# Designing a nanobody against NEQ179

Target, NEQ179: MDINEIRRHVMEGKAVIGTNKTLKLLKLGQLSAVVLAKNVPDYIKEDIEYYAKLSNIPVIQVDLFNDELGAALKKRFKVSVVGILK

Starting nanobody, numbered sequentially along the chain: QVQLQESGGGLVQAGGSLRLSCAASGTSISRAHMGWYRQAPGKEREFVAAIYTGDFIDYADSVKGRFTISRDNAKNTVYLQMNSLKPEDTAVYYCAVSNSVIVSDGSWDYWGQGTQVTVSS

Predicted complex (target, then binder):
Amino acid sequence: MDINEIRRHVMEGKAVIGTNKTLKLLKLGQLSAVVLAKNVPDYIKEDIEYYAKLSNIPVIQVDLFNDELGAALKKRFKVSVVGILK
Amino acid sequence: QVQLQESGGGLVQAGGSLRLSCAASGTSISRAHMGWYRQAPGKEREFVAAIYTGDFIDYADSVKGRFTISRDNAKNTVYLQMNSLKPEDTAVYYCAVSNSVIVSDGSWDYWGQGTQVTVSS
Repeated sequence: MDINEIRRHVMEGKAVIGTNKTLKLLKLGQLSAVVLAKNVPDYIKEDIEYYAKLSNIPVIQVDLFNDELGAALKKRFKVSVVGILK
Repeated sequence: QVQLQESGGGLVQAGGSLRLSCAASGTSISRAHMGWYRQAPGKEREFVAAIYTGDFIDYADSVKGRFTISRDNAKNTVYLQMNSLKPEDTAVYYCAVSNSVIVSDGSWDYWGQGTQVTVSS
């Protein structure tokens, strides 16, 4: 996964940021992919994995800690979970 | 036993095109994540393109608009169509597969042997 592609999706309004919003849209079948930080908590990773398997969409875990992922997406806060919209 | 066999590499002039193929055996690609990476001499292996389950597709910035990844489930084969080739595209190209729900960057389950692409200036 190219981080620049993720940033473009975020900048174009084609992504959602955050665990709760991502899980909500994932359960509604509105995502095409989920991106996880390296240090996402296991219980979040397990929940995302379960629903992504049901929807047959990929989960990509990047080699960036949540502060690094936040910075790469040009955010002033840590980012652990990103949902890519359909 | 999972095996990936790349083919279609070769020597081509700048501006030319090549189509790489990656034939898989021992696994079905229809429910797998498939990727292409490349490694130039003295450089680290770098991401090129991936086609994930559900047909989510991702490209490196350097190849977007020039390369196209696709798959043929009946032939259990993934393709990389490379157009407008540049000398900077010269590398060994590797195919990779993952059957895991979660794919970690650079941590694919199986890799092919690679095929050489050389783009003359």

Every structure and binding effect described here is a computational prediction, not a measurement.

## The CDR2 and CDR3 contacts

Assuming a mutant with Asp58Lys and Ile102Phe were built, would it beat the incumbent, for now the starting design? In CDR2, Asp58 touches target Met1, hydrogen-bonds to the Asp2 backbone and lies near the like-charged Glu5. In CDR3, Ile102 rests against target Lys45, Glu49 and Val59.

Prediction: Probably not; it would fall far short. No reliable binding mode emerges. A phenyl ring may fit poorly where isoleucine sat, but the two edits cannot be judged separately.

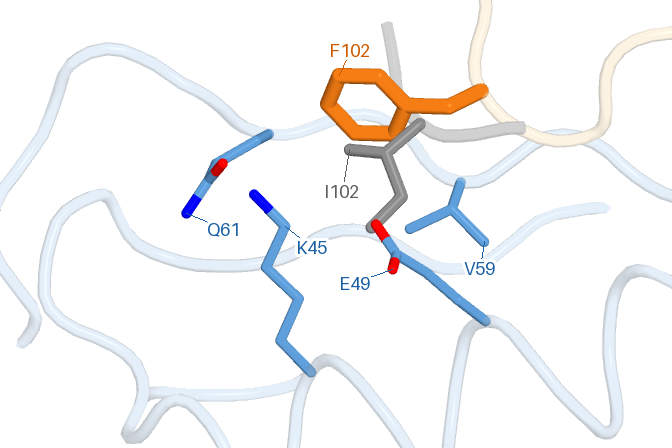
Ile102Phe near target Lys45, Glu49, Val59 and Gln61, with the old side chain gray, the new one orange and target residues blue. Here and below, any dashes link polar atoms that lie close in one sampled model; the text goes by what most predictions agree on, which may be fewer bonds.

If Tyr52Arg and Thr53Ala went into CDR2, would the complex be more or less stable? Tyr52 lies against target Pro58 and Ile60, while Thr53 only grazes target Asn56, Ile57 and Pro58.

Prediction: Much less stable. The binder's placement becomes uncertain. Putting a charge against nonpolar side chains is a plausible cause, though the alanine may contribute.

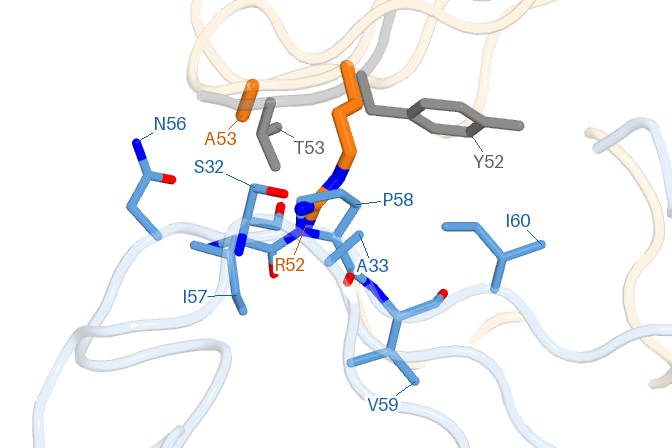
Tyr52Arg and Thr53Ala laid onto the earlier design's pose, near target Asn56, Ile57, Pro58 and Ile60.

Where does a mutant with Tyr52Phe and Val101Thr land relative to the incumbent? Tyr52 covers target Pro58 and Ile60. Val101, in CDR3, contacts the target's helical Glu49 and Lys53 and pairs backbone to backbone with its Val59.

Prediction: Far below it. The complex has no dependable geometry. One edit removes a hydroxyl and the other puts one in place of a methyl group, and either could be responsible.

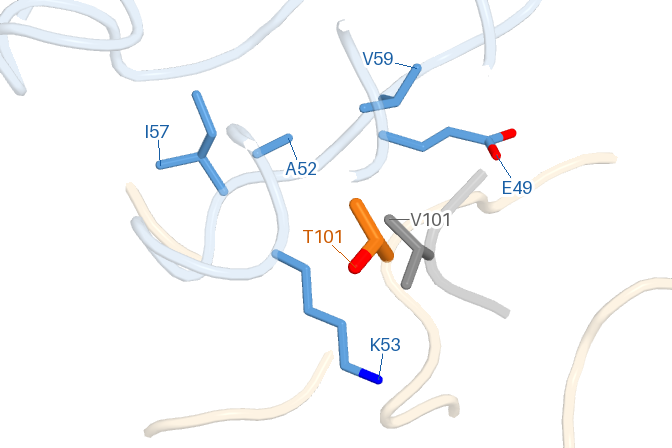
Val101Thr near target Glu49, Ala52, Lys53 and Val59.

## CDR3 along the target's strand

Is this binder improved by Ile102Tyr alone? Ile102 meets Val59 on a target strand and Lys45 and Glu49 on a helix.

Prediction: It appears not; binding worsens greatly. The mutant finds no settled position. An aromatic ring is probably the wrong shape for the space between helix and strand, which could also account for the earlier phenylalanine result.

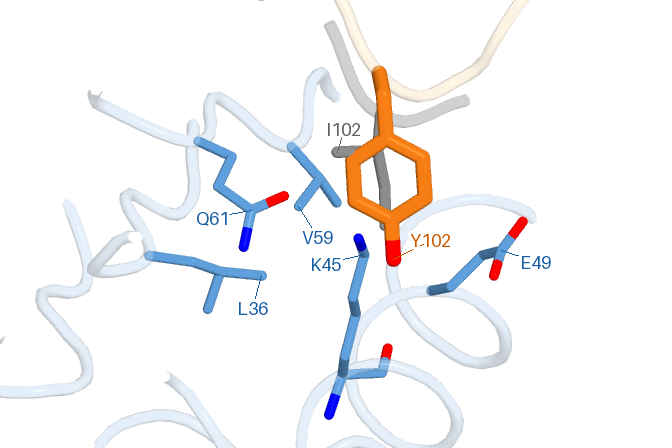
Ile102Tyr near target Leu36, Lys45, Glu49 and Val59.

Is Asp105Trp likely to strengthen binding? Asp105 hydrogen-bonds to the backbone of target Met1, and its own backbone pairs with that of target Gln61.

Prediction: No, it probably weakens it. No trustworthy arrangement is found. Tryptophan may be too bulky here, and it cannot accept hydrogen bonds as a carboxylate does.

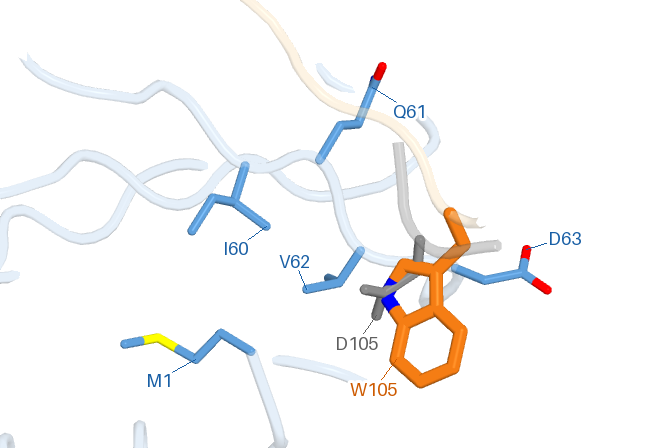
Asp105Trp near target Met1, Ile60, Gln61 and Asp63.

Does Ile102Leu make a better or a worse binder? The edit moves the branch point of the side chain that touches target Lys45, Glu49 and Val59.

Prediction: A worse binder. The drop is smaller than with tyrosine, but the docking is again uncertain. Greasiness alone seems insufficient. Isoleucine branches at the beta carbon, which favors an extended backbone and may help its neighbors pair with the target strand.

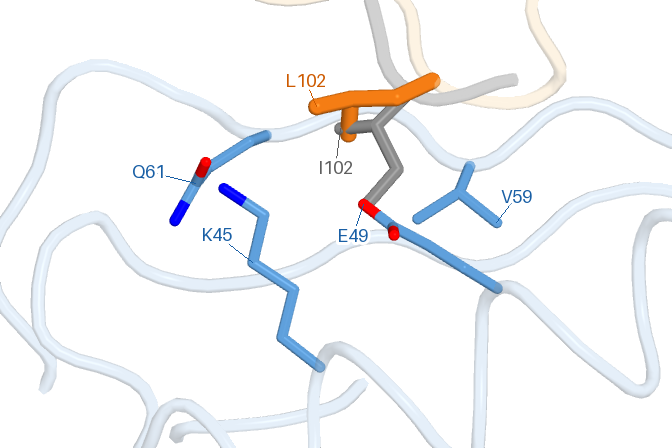
Ile102Leu near target Lys45, Glu49, Val59 and Gln61.

## CDR2 and the edges of the site

Would a mutant with Asp58Ser outdo the incumbent? Asp58 contacts target Met1 and the Asp2 backbone, with its negative charge close to target Glu5.

Prediction: Most likely yes, by a wide margin. Ser58 keeps the Met1 contact and hydrogen-bonds to Glu5 instead of Asp2, and the binder's Tyr59 backbone also bonds to Glu5. Binder Asp61 no longer sits near the like charge of target Asp2. Replacing repulsion with a small hydrogen-bond donor probably outweighs two losses: binder Lys64's salt bridge to Glu5 and binder Asp105's backbone bond to target Gln61. This mutant becomes the incumbent.

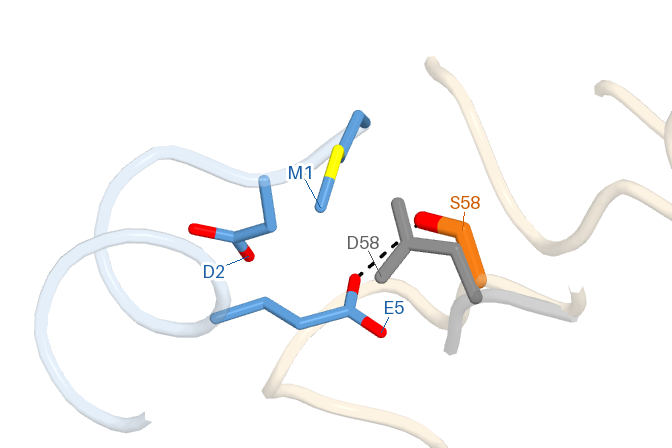
Asp58Ser near target Met1, Asp2 and Glu5.

With Gly54Asn added, would the complex be more or less stable? Gly54, in CDR2, only brushes target Asn56.

Prediction: More stable. Asn54 hydrogen-bonds to the backbone of target Ser32 and rests against target Asn56 and Pro58, although binder Phe56 loses touch with target Ile60. The amide probably anchors the loop where glycine has no side chain to offer. The edit joins Asp58Ser in the incumbent.

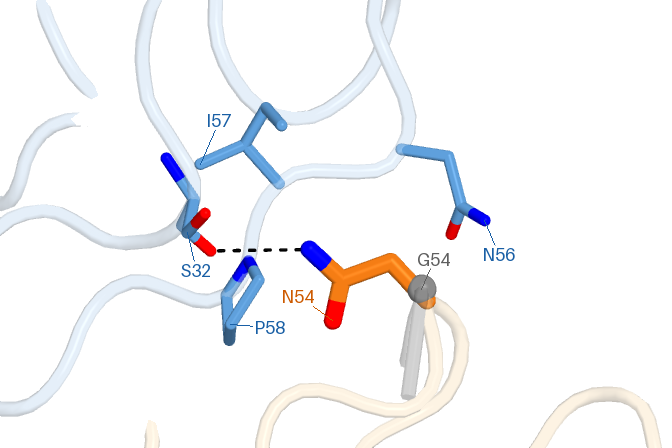
Gly54Asn near target Ser32, Asn56, Ile57 and Pro58.

Where does Ser104Thr land relative to the incumbent? Ser104, in CDR3, leans on target Gln61.

Prediction: On par. Thr104 makes only faint contact with Gln61, while binder Asp105 regains its backbone bond to that residue. The added methyl seems to bring no net benefit, and the incumbent stays.

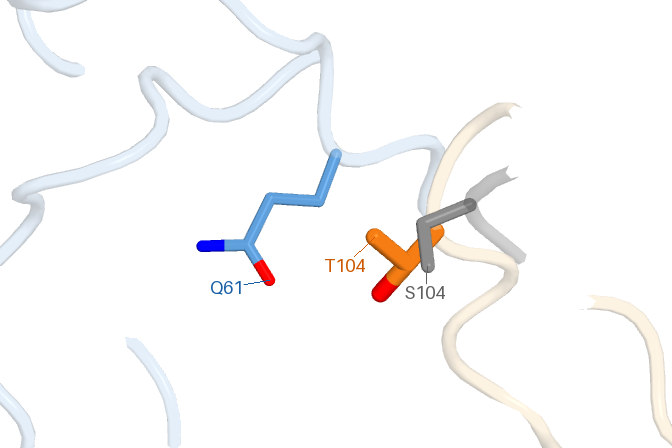
Ser104Thr beside target Gln61.

Does Tyr52Lys improve the binder? The tyrosine ring sits on target Pro58 and Ile60.

Prediction: It appears not; binding worsens sharply. The binder has no well-defined placement. This single edit shows that position 52 matters in its own right, probably because a flexible, charged chain cannot replace a ring on a nonpolar patch.

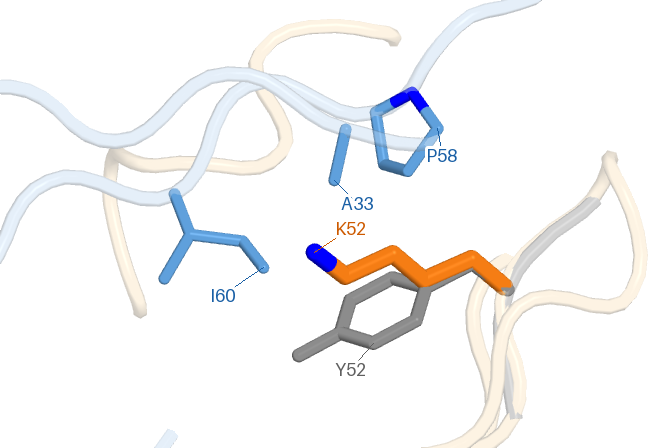
Tyr52Lys laid onto the earlier design's pose, near target Ala33, Pro58 and Ile60.

Is Ile57Leu likely to strengthen binding? The binder's Ile57, in CDR2, has only marginal contact with target Glu5.

Prediction: No, it is probably neutral. Leu57 is just as peripheral, so the change of shape likely goes unfelt. The edit is not kept.

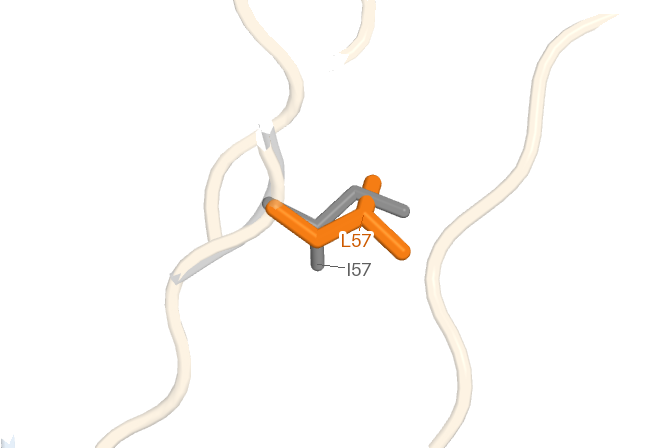
Ile57Leu, with no target residue close enough to be drawn.

Does Ile57Lys give a better or a worse binder? It puts a positive charge at the same binder position, where isoleucine skims target Glu5.

Prediction: Neither; it stays comparable. Lys57 also just skims Glu5 and forms no salt bridge. An opposite charge apparently does little unless it is placed to reach its partner. Isoleucine stays.

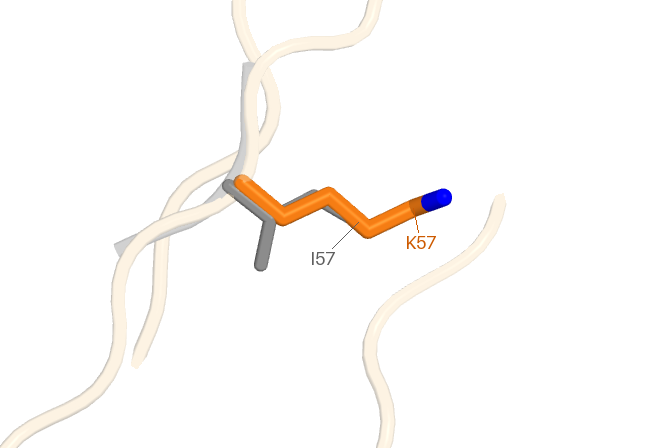
Ile57Lys, with no target residue near enough to appear.

Assuming Ser104Thr and Gly106Lys were combined in CDR3, would the mutant beat the incumbent? Ser104 touches target Gln61, and Gly106 has no lasting target contact.

Prediction: Probably not; they would be even. Thr104 keeps the Gln61 contact and Lys106 finds no steady partner, so the interface seems little changed. Neither edit is carried forward.

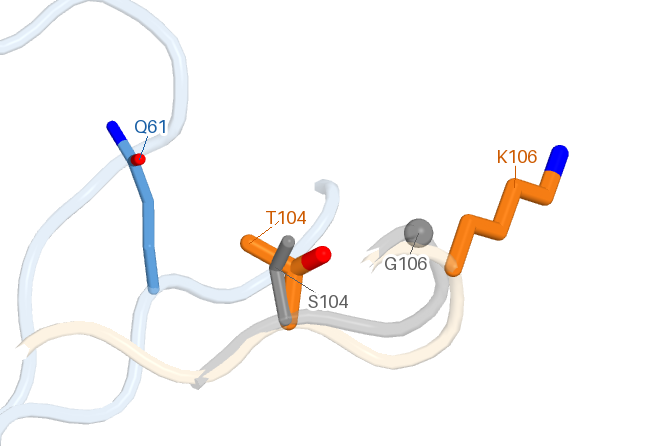
Ser104Thr and Gly106Lys, with target Gln61.

If Tyr59His went into CDR2, would the complex gain or lose stability? Tyr59 hydrogen-bonds to target Glu5 through its backbone.

Prediction: It would be about equally stable. His59 makes the same bond, which presumably depends little on the side chain. The incumbent keeps tyrosine.

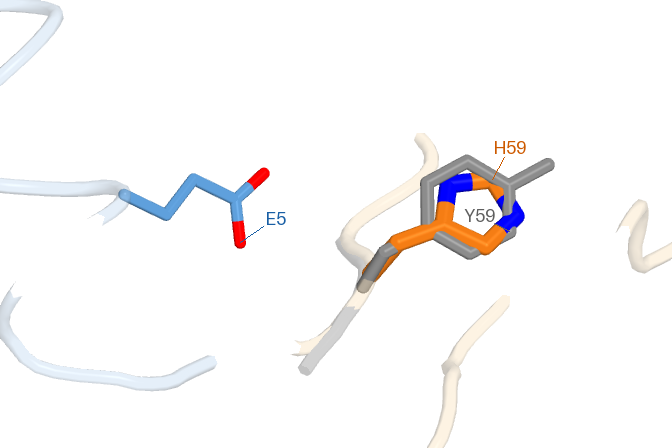
Tyr59His beside target Glu5.

## Around the target's Asn56 and Gln61

Where does a mutant with Thr53Ser and Ser98Thr land? In the incumbent, Thr53 hydrogen-bonds to target Asn56, while Ser98, in CDR3, makes no persistent target contact.

Prediction: Above the incumbent. Ser53 keeps the bond, Thr98 stays clear of the target, and binder Asn54 loses its contact with Asn56. The contacts do not explain the gain, and neither edit can be credited alone. Both enter the incumbent.

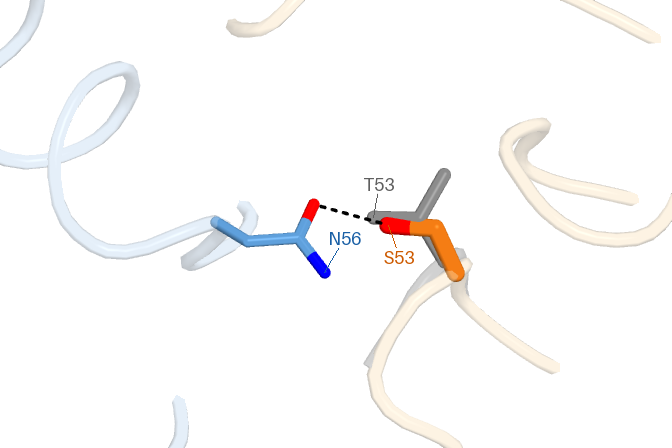
Thr53Ser beside target Asn56.

Is this updated binder improved by Ser104Thr? Ser104 still rests on target Gln61.

Prediction: It appears not; little changes. Thr104 touches the same residue, suggesting again that either small hydroxyl side chain serves. Serine stays.

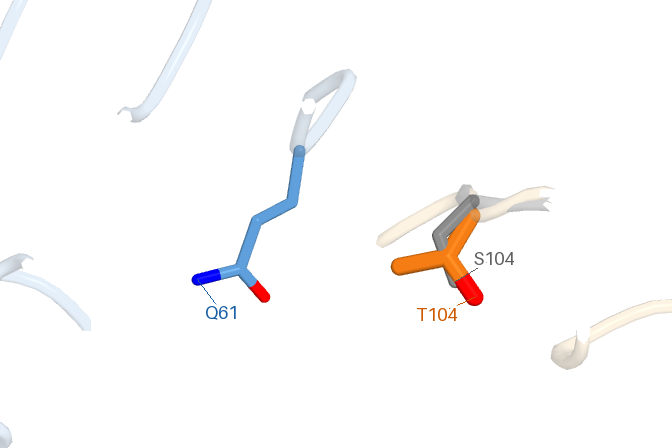
Ser104Thr next to target Gln61.

Is Ala32Val likely to tighten binding? The binder's Ala32, in CDR1, has no consistent contact with the target.

Prediction: No, it is probably neutral. Val32 has none either, so its extra nonpolar surface likely goes unused. The edit is dropped.

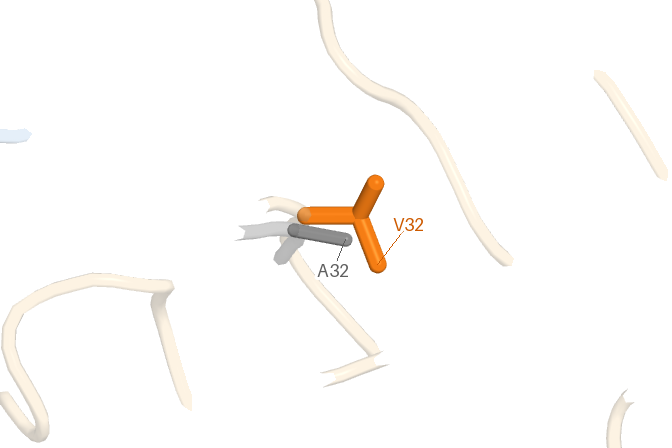
Ala32Val, with no target residue within drawing range.

Does Tyr52Lys make the present incumbent a better or a worse binder? Tyr52, now followed by Ser53, still covers target Pro58 and Ile60.

Prediction: A much worse binder. Once more no convincing binding mode appears. The gains elsewhere apparently cannot make up for trading this ring for a charge.

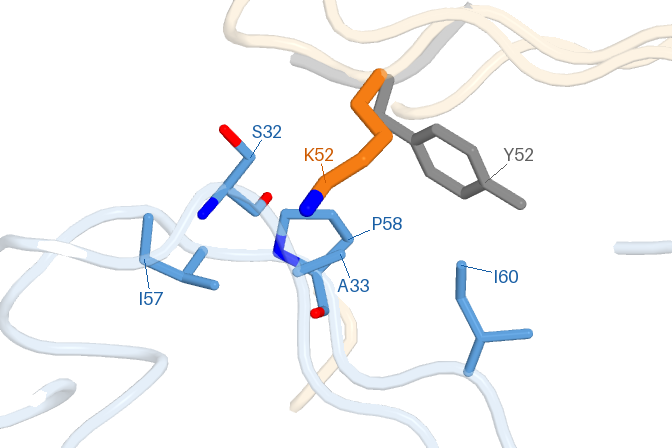
Tyr52Lys laid onto the earlier design's pose, near target Ser32, Ala33, Pro58 and Ile60.

Would a Ser53Leu mutant bind better than the incumbent? Ser53 hydrogen-bonds to target Asn56.

Prediction: Probably not; they would be level. Leu53 gives up the bond and lies against target Asn56 and Ile57, while binder Asn54 loses contact with target Pro58. The new packing may roughly offset these losses. The incumbent stands.

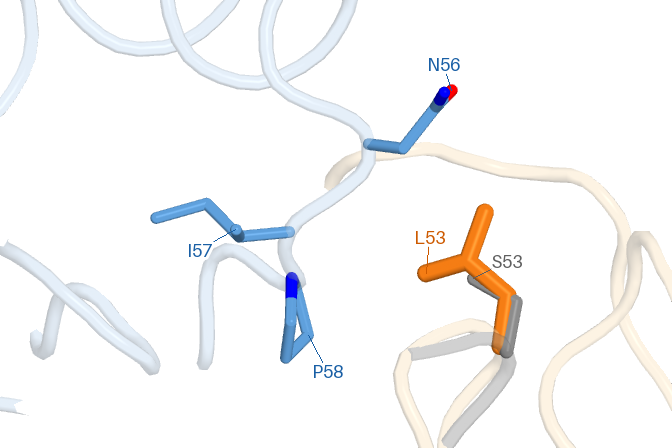
Ser53Leu near target Asn56, Ile57 and Pro58.

## The whole interface

The best design carries Thr53Ser, Gly54Asn, Asp58Ser and Ser98Thr. It is predicted to bind far better than the start, and its interface is modelled with confidence.

Final sequence: QVQLQESGGGLVQAGGSLRLSCAASGTSISRAHMGWYRQAPGKEREFVAAIYSNDFISYADSVKGRFTISRDNAKNTVYLQMNSLKPEDTAVYYCAVTNSVIVSDGSWDYWGQGTQVTVSS

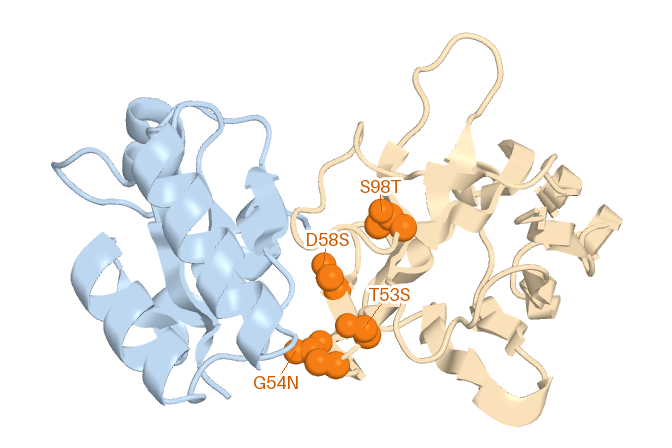
The final complex, with the target pale blue, the binder pale orange and side chains that differ from the start as orange spheres.

The predictions favor a binder that grips the target's Pro58–Gln61 stretch with both CDR2 and CDR3. In CDR3, Val101 and Val103 pair with the target strand, and position 102 prefers isoleucine to leucine or tyrosine. In CDR2, the Tyr52 ring covers target Pro58 and Ile60. Binder His33, Phe47, Phe56 and Asp61 also make contacts, the last a salt bridge to target Arg8, but their importance is untested.

Around this core, the predictions favor modest polar side chains: serine at binder position 58, facing target Glu5, and asparagine at 54, reaching the target's Ser32 backbone. Ser53 and Thr98 are favored as a pair, though leucine does about as well at 53. Binder positions 32, 57, 59, 104 and 106 tolerate the edits tried without predicted gain. The choices to avoid are a negative charge at 58, a long positive side chain at 52, an aromatic ring at 102 and tryptophan at 105.